Substitutions in an antibody Fv modelled against an ASCH domain-containing protein

Target, an ASCH domain-containing protein from Candidatus Yanofskybacteria (possibly a single domain of it): MANKTLILRFCSRDRKNFLEVKRGEKWVETRAAIERYAQIKKGDKLIFVCGRERLSKVVKRVAIHKSIQALFKKYKIKDVMPWVKTLTEVRNAYHSYSGYDAKIKKLGLIAWELK

Starting Fv: VH: DVQLQESGPSLVKPSQTLSLTCSVTGDSISRGFWSWIRKFPGNRLEYMGYVGESDSTDYNPSLKSRISITRDTSKNQYYLDLNSVTTEDTATYYCANDDFDYWGQGTLVTVSA VL: DIVLTQSPATLSVTPGNSVSLSCRASQSIDTELHWYQQKSHESPRLLIKAASTLLSGIPSRFSGSGSGTDFTLSINSVETEDFGMYFCQQVDLLPFTFGGGTKLEIK

Binder residues are prefixed HC (heavy chain) or LC (light chain), and unprefixed residues belong to the target. Numbering is sequential along each chain shown. All structures and binding outcomes were predictions, with no affinity measurements behind them.

The site centred on target strands bearing Thr5, Leu6, Ile7, Arg9, Lys45, Ile47 and Arg54, flanked by helical Arg36 and Gln39 and the loop residue Arg52. In the starting design, CDR-L3 formed backbone hydrogen bonds with Thr5, Ile7 and Arg9, while acidic side chains from both chains paired with the basic residues.

Variant 1. LC p.Ser28Asp and LC p.Val91Ile were introduced together. LC Ser28 in CDR-L1 had grazed Arg36, and LC Val91 in CDR-L3 had packed against Arg9 and made a backbone hydrogen bond to it. The variant was predicted to engage the target more tightly than the starting design and became the best design so far. LC Asp28 packed against Arg36, and LC Ile91 kept both Arg9 contacts. Added negative charge or a fuller hydrophobic fit could have helped, but their contributions were not separated.

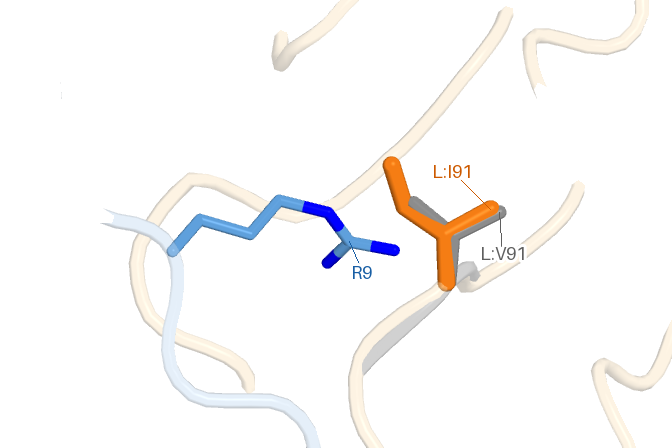
LC p.Val91Ile beside target Arg9, with the old side chain gray, the new one orange and target residues blue. Throughout, dashed lines are the polar contacts of just the one model drawn; the text follows the consensus of the predictions, so the two can differ.

Variant 2. HC p.Asp98Tyr replaced a CDR-H3 residue that formed a salt bridge with Arg54. Predicted affinity fell sharply. The tyrosine lay against Arg54, but ring packing apparently could not replace the charge pair.

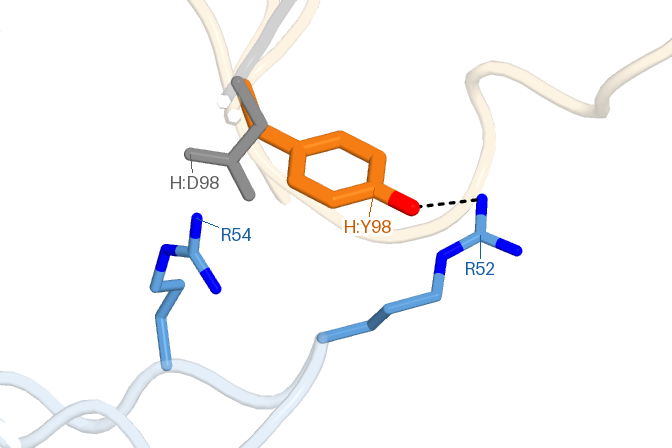
HC p.Asp98Tyr with target Arg52 and Arg54.

Variant 3. HC p.Tyr50Met altered a CDR-H2 residue in marginal contact with Ile47. Modelled affinity worsened. The methionine only brushed Arg54, while HC Phe33 lost its contact with Ile47 and HC Asp58 its bonds to Thr5 and Lys45. The tyrosine may therefore have held its neighbours in position.

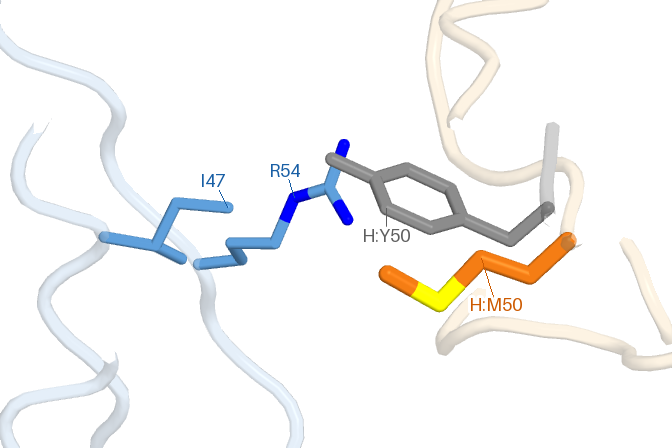
HC p.Tyr50Met with target Ile47 and Arg54.

Variant 4. LC p.Asp92Lys reversed the charge of a CDR-L3 residue that packed and formed a salt bridge with Arg36 and shared a backbone hydrogen bond with Ile7. The variant was predicted to bind far less tightly than the best design so far. No reliable binding mode emerged, plausibly because a repulsion had replaced the attraction to Arg36.

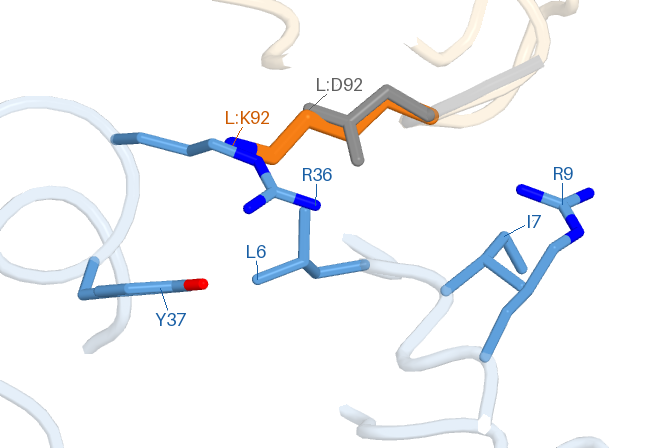
LC p.Asp92Lys, overlaid on the earlier design's pose, near target Ile7, Arg9 and Arg36.

Variant 5. HC p.Gly32Arg was combined with LC p.Asp28Ser. HC Gly32 in CDR-H1 had lightly touched Arg52 and Arg54, and LC Asp28 had rested against Arg36. Computed affinity dropped steeply. The complex could not be modelled with confidence. A bulky cation beside two arginines was a likely liability, although the LC reversion may also have contributed.

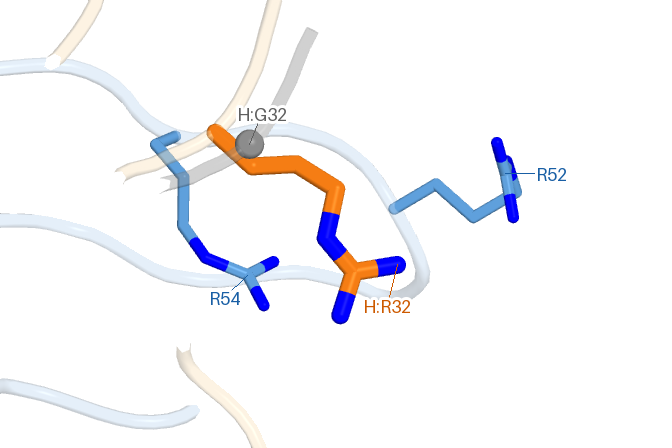
HC p.Gly32Arg with target Arg52 and Arg54.

Variant 6. HC p.Arg31Leu was paired with LC p.Asp28Ser. HC Arg31 in CDR-H1 had skimmed Arg52 and Glu53, while LC Asp28 had packed against Arg36. Predicted affinity worsened greatly. HC Leu31 packed against Arg52, and LC Ser28 scarcely reached Arg36. This second loss involving the reversion was consistent with a useful role for LC Asp28, without isolating it.

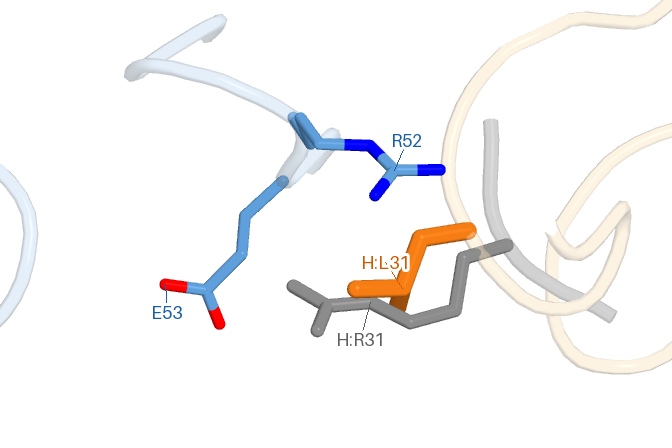
HC p.Arg31Leu with target Arg52 and Glu53.

Variant 7. LC p.Ile91Trp enlarged the residue that packed against Arg9 and bonded to it through the backbone. The variant was expected to engage the target less tightly than the best design so far. Both contacts persisted, so they did not explain the loss; the indole may have been too bulky.

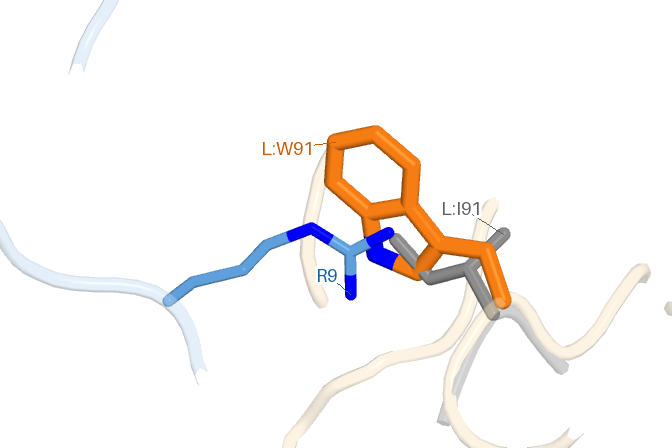
LC p.Ile91Trp with target Arg9.

Variant 8. HC p.Phe33Tyr added a hydroxyl to the CDR-H1 ring lying against Ile47 and Arg54. Predicted affinity fell. The tyrosine kept both partners, leaving the cause unclear, though partly burying an unpaired hydroxyl could have been costly.

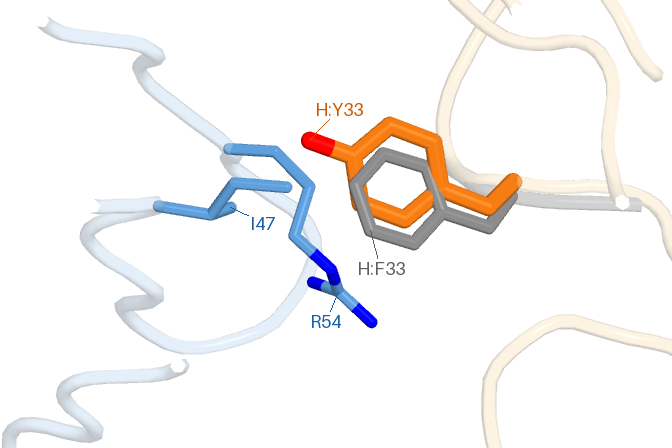
HC p.Phe33Tyr with target Ile47 and Arg54.

Variant 9. HC p.Asp99Glu accompanied LC p.Leu94Gln. HC Asp99 in CDR-H3 had formed a salt bridge with Arg54. LC Leu94 in CDR-L3 had packed against Thr5 and Ile7 and shared a backbone hydrogen bond with Thr5. Modelled affinity worsened markedly. No dependable pose was found. A polar amide may have suited the hydrophobic Ile7 surface poorly, but the longer acid could also have mattered.

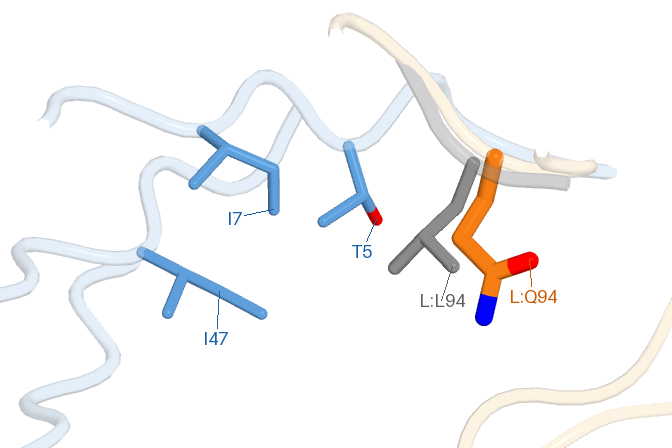
LC p.Leu94Gln, overlaid on the earlier design's pose, near target Thr5, Ile7 and Ile47.

Variant 10. HC p.Phe33Gly and LC p.Leu94Tyr replaced the residues covering Ile47 and Arg54, and Thr5 and Ile7, respectively. The variant was predicted to bind much less tightly than the best design so far. HC Gly33 made no stable contact. LC Tyr94 kept the leucine's contacts, reached Ile47 and hydrogen-bonded to Arg54, against which HC Tyr50 now packed. These gains may have failed to offset the missing phenyl ring, although neither substitution was tested alone.

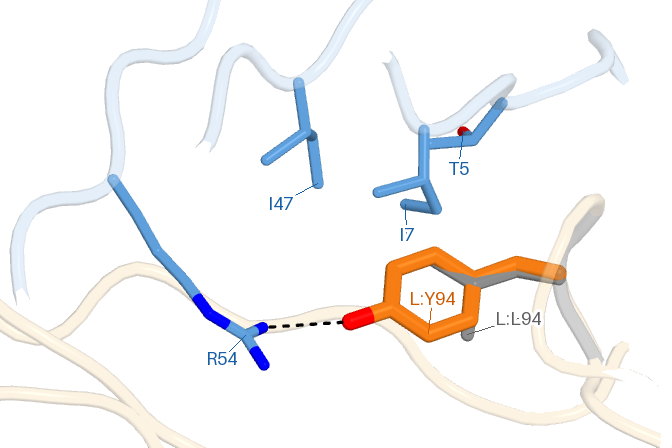
LC p.Leu94Tyr with target Thr5, Ile7, Ile47 and Arg54.

Variant 11. LC p.Asp92Trp placed an indole at the position that paired with Arg36 and bonded to the Ile7 backbone. Expected affinity fell sharply. As with lysine, the model yielded no trustworthy pose, suggesting that this position needed a small acid and accommodated large side chains poorly.

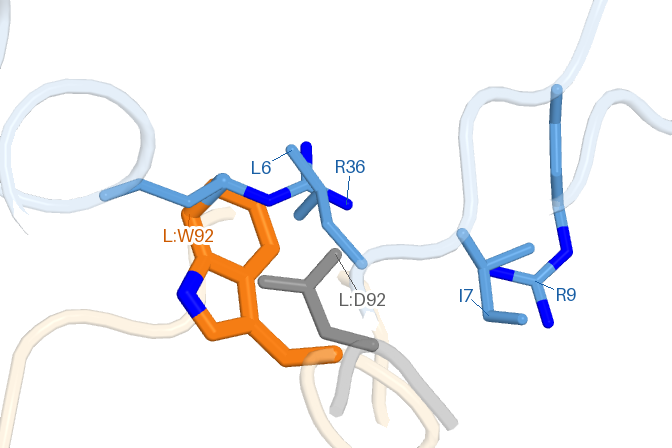
LC p.Asp92Trp with target Leu6, Ile7, Arg9 and Arg36.

Variant 12. HC p.Asp27Arg and HC p.Asp99Glu changed the salt-bridge partners of Arg52 and Arg54, respectively. Predicted affinity worsened. HC Glu99 preserved its bridge and HC Arg31 gained one with Glu53, but HC Arg27 brought a positive charge close to Arg52. That repulsion was the likelier cause, though it was not isolated.

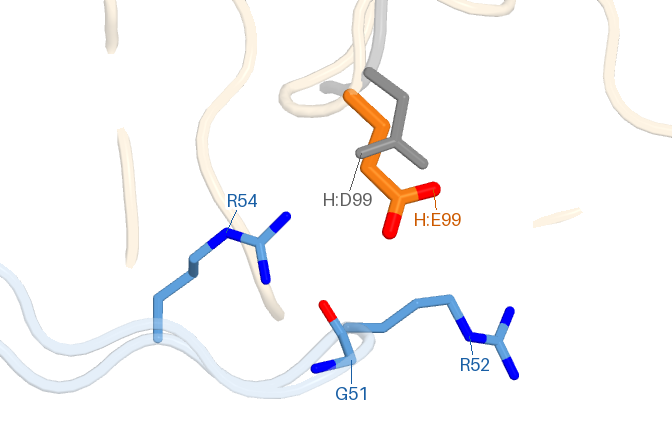
HC p.Asp99Glu with target Gly51, Arg52 and Arg54.

Variant 13. HC p.Asp58Ser was combined with HC p.Asp98Leu. HC Asp58 in CDR-H2 had hydrogen-bonded to Thr5 and paired with Lys45, and HC Asp98 had paired with Arg54. The variant was predicted to engage the target far less tightly than the best design so far. HC Ser58 had no persistent contact, and HC Leu98 merely packed against Arg54. The lost charge pairs probably accounted for the decline, in unknown proportions.

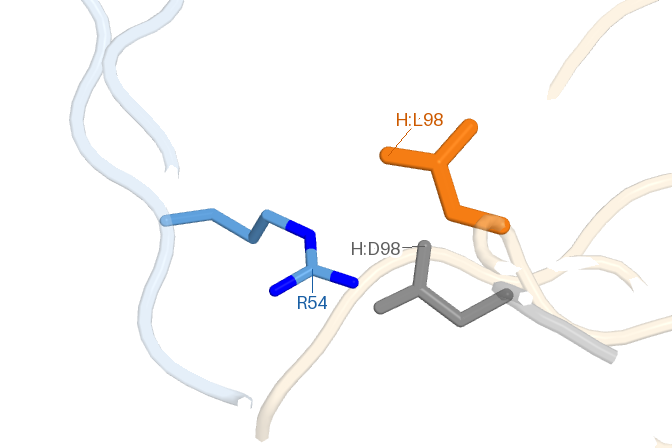
HC p.Asp98Leu with target Arg54.

Variant 14. LC p.Glu32Gln neutralised a CDR-L1 residue that formed a salt bridge with Arg9. Predicted affinity rose, and the substitution was carried forward. The glutamine hydrogen-bonded to Arg9 instead. The amide may have kept a useful polar contact while costing less to desolvate, or eased repulsion among nearby LC acids.

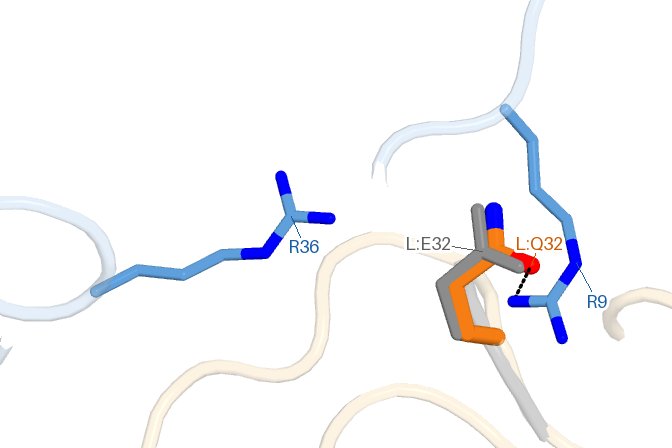
LC p.Glu32Gln with target Arg9 and Arg36.

Variant 15. LC p.Leu93Val shortened the CDR-L3 side chain that packed against Leu6. Computed affinity worsened. The valine only grazed Thr5 and Leu6, and was probably too short to cover this hydrophobic surface.

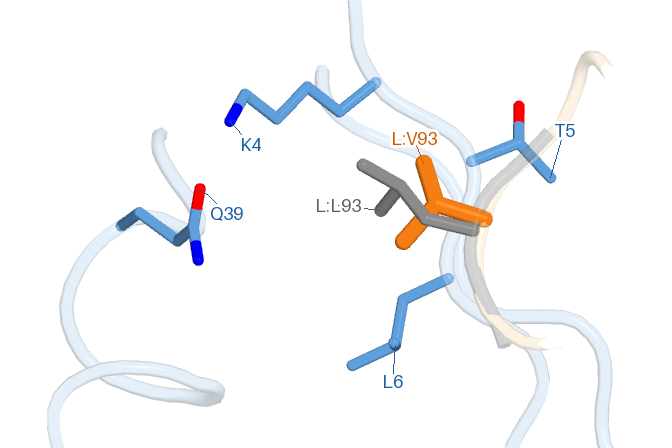
LC p.Leu93Val with target Lys4, Thr5, Leu6 and Gln39.

Variant 16. LC p.Asp30Tyr replaced a CDR-L1 residue that packed against Arg36 and formed a salt bridge with it. The variant was predicted to bind far less tightly than the best design so far. Its placement on the target was uncertain. Lost charge, added bulk or both may have disrupted the acidic cluster around Arg36.

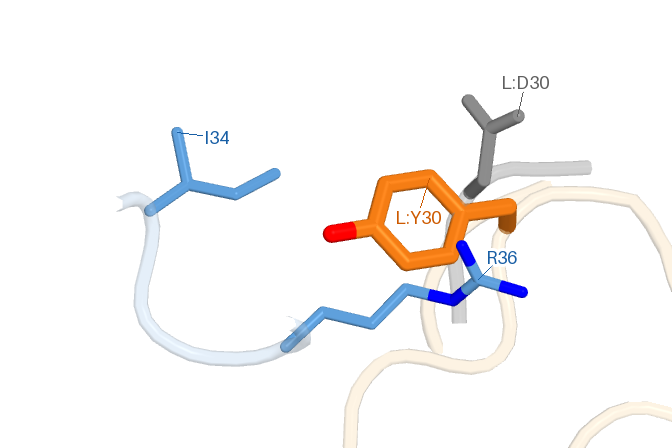
LC p.Asp30Tyr with target Ile34 and Arg36.

Variant 17. LC p.Leu93Phe put an aromatic ring in place of the leucine lying against Leu6. Modelled affinity rose, and this variant became the best design so far. The phenylalanine packed against Lys4, Leu6, Gln39 and Ile40, apparently filling space between strand and helix that leucine and valine had left open.

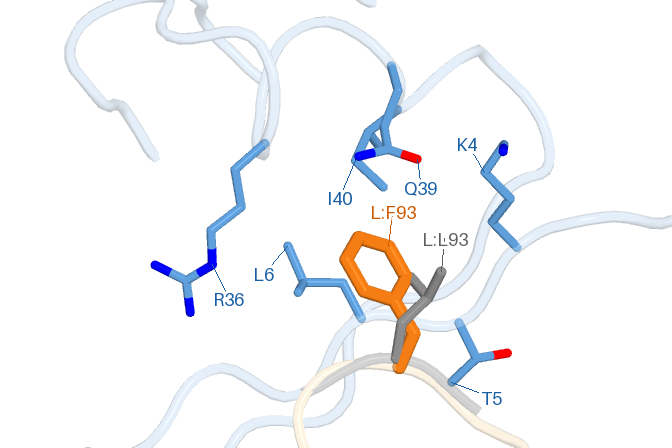
LC p.Leu93Phe with target Lys4, Leu6, Gln39 and Ile40.

Variant 18. HC p.Asp98Asn and LC p.Asp92Asn converted the salt-bridge partners of Arg54 and Arg36 to amides. Predicted affinity worsened. HC Asn98 only brushed Gly51 and Arg52, while LC Asn92 kept its backbone bond to Ile7 and added a hydrogen bond to that residue's backbone. LC Asp28 now paired with Arg36, LC Phe93 exchanged Ile40 for Arg36, and HC Phe33 lost Ile47. Charge probably mattered at one or both substituted positions, even with shape conserved.

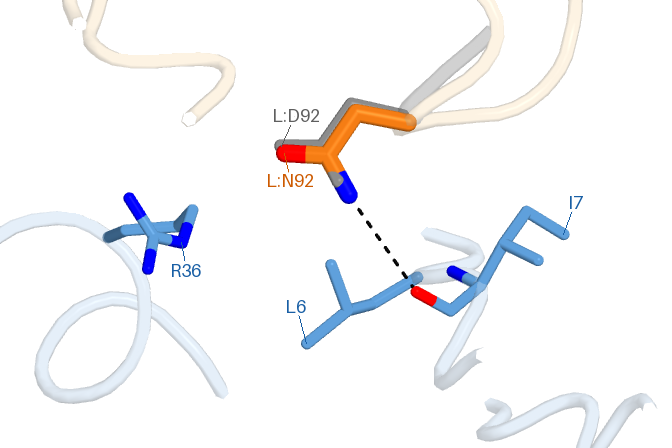
LC p.Asp92Asn with target Leu6, Ile7 and Arg36.

The best design overall was variant 17, carrying LC p.Ser28Asp, p.Glu32Gln, p.Val91Ile and p.Leu93Phe. Its interface was modelled with confidence, and it was predicted to bind far better than the starting design.

Final Fv: VH: DVQLQESGPSLVKPSQTLSLTCSVTGDSISRGFWSWIRKFPGNRLEYMGYVGESDSTDYNPSLKSRISITRDTSKNQYYLDLNSVTTEDTATYYCANDDFDYWGQGTLVTVSA VL: DIVLTQSPATLSVTPGNSVSLSCRASQDIDTQLHWYQQKSHESPRLLIKAASTLLSGIPSRFSGSGSGTDFTLSINSVETEDFGMYFCQQIDFLPFTFGGGTKLEIK

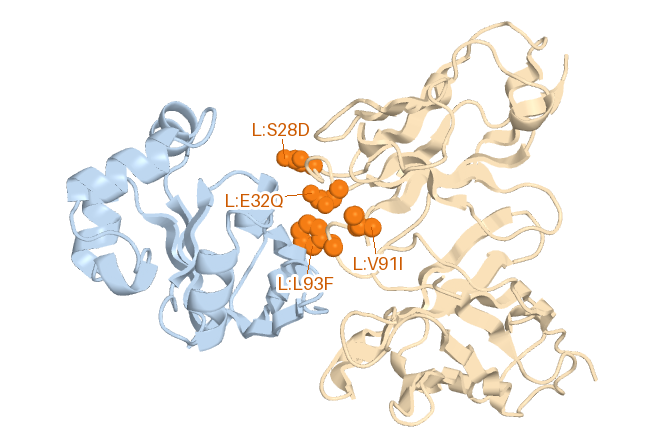
The final complex, with the target pale blue, the binder pale orange and side chains differing from the start shown as orange spheres.

The predictions favored aspartates facing most of the target's basic residues: LC Asp30 and LC Asp92 at Arg36, and HC Asp98 at Arg54. LC Asp28 near Arg36, HC Asp27 at Arg52 and HC Asp58 at Lys45 fitted this pattern but were changed only in combinations. Arg9 was the exception, with neutral LC Gln32 preferred to glutamate.

They also favored a CDR-L3 that kept its backbone bonds along the target strand and presented well-sized hydrophobic side chains: LC Ile91 at Arg9, LC Phe93 between Leu6 and Ile40, and LC Leu94 and LC Phe96 over Ile7. HC Phe33 was preferred against Ile47 and Arg54, with HC Tyr50 as its likely support. The predictions argued against adding cations beside the target's arginines, trading the key aspartates for bulky residues, placing tryptophan at LC 91 or tyrosine at HC 33, and shortening LC 93.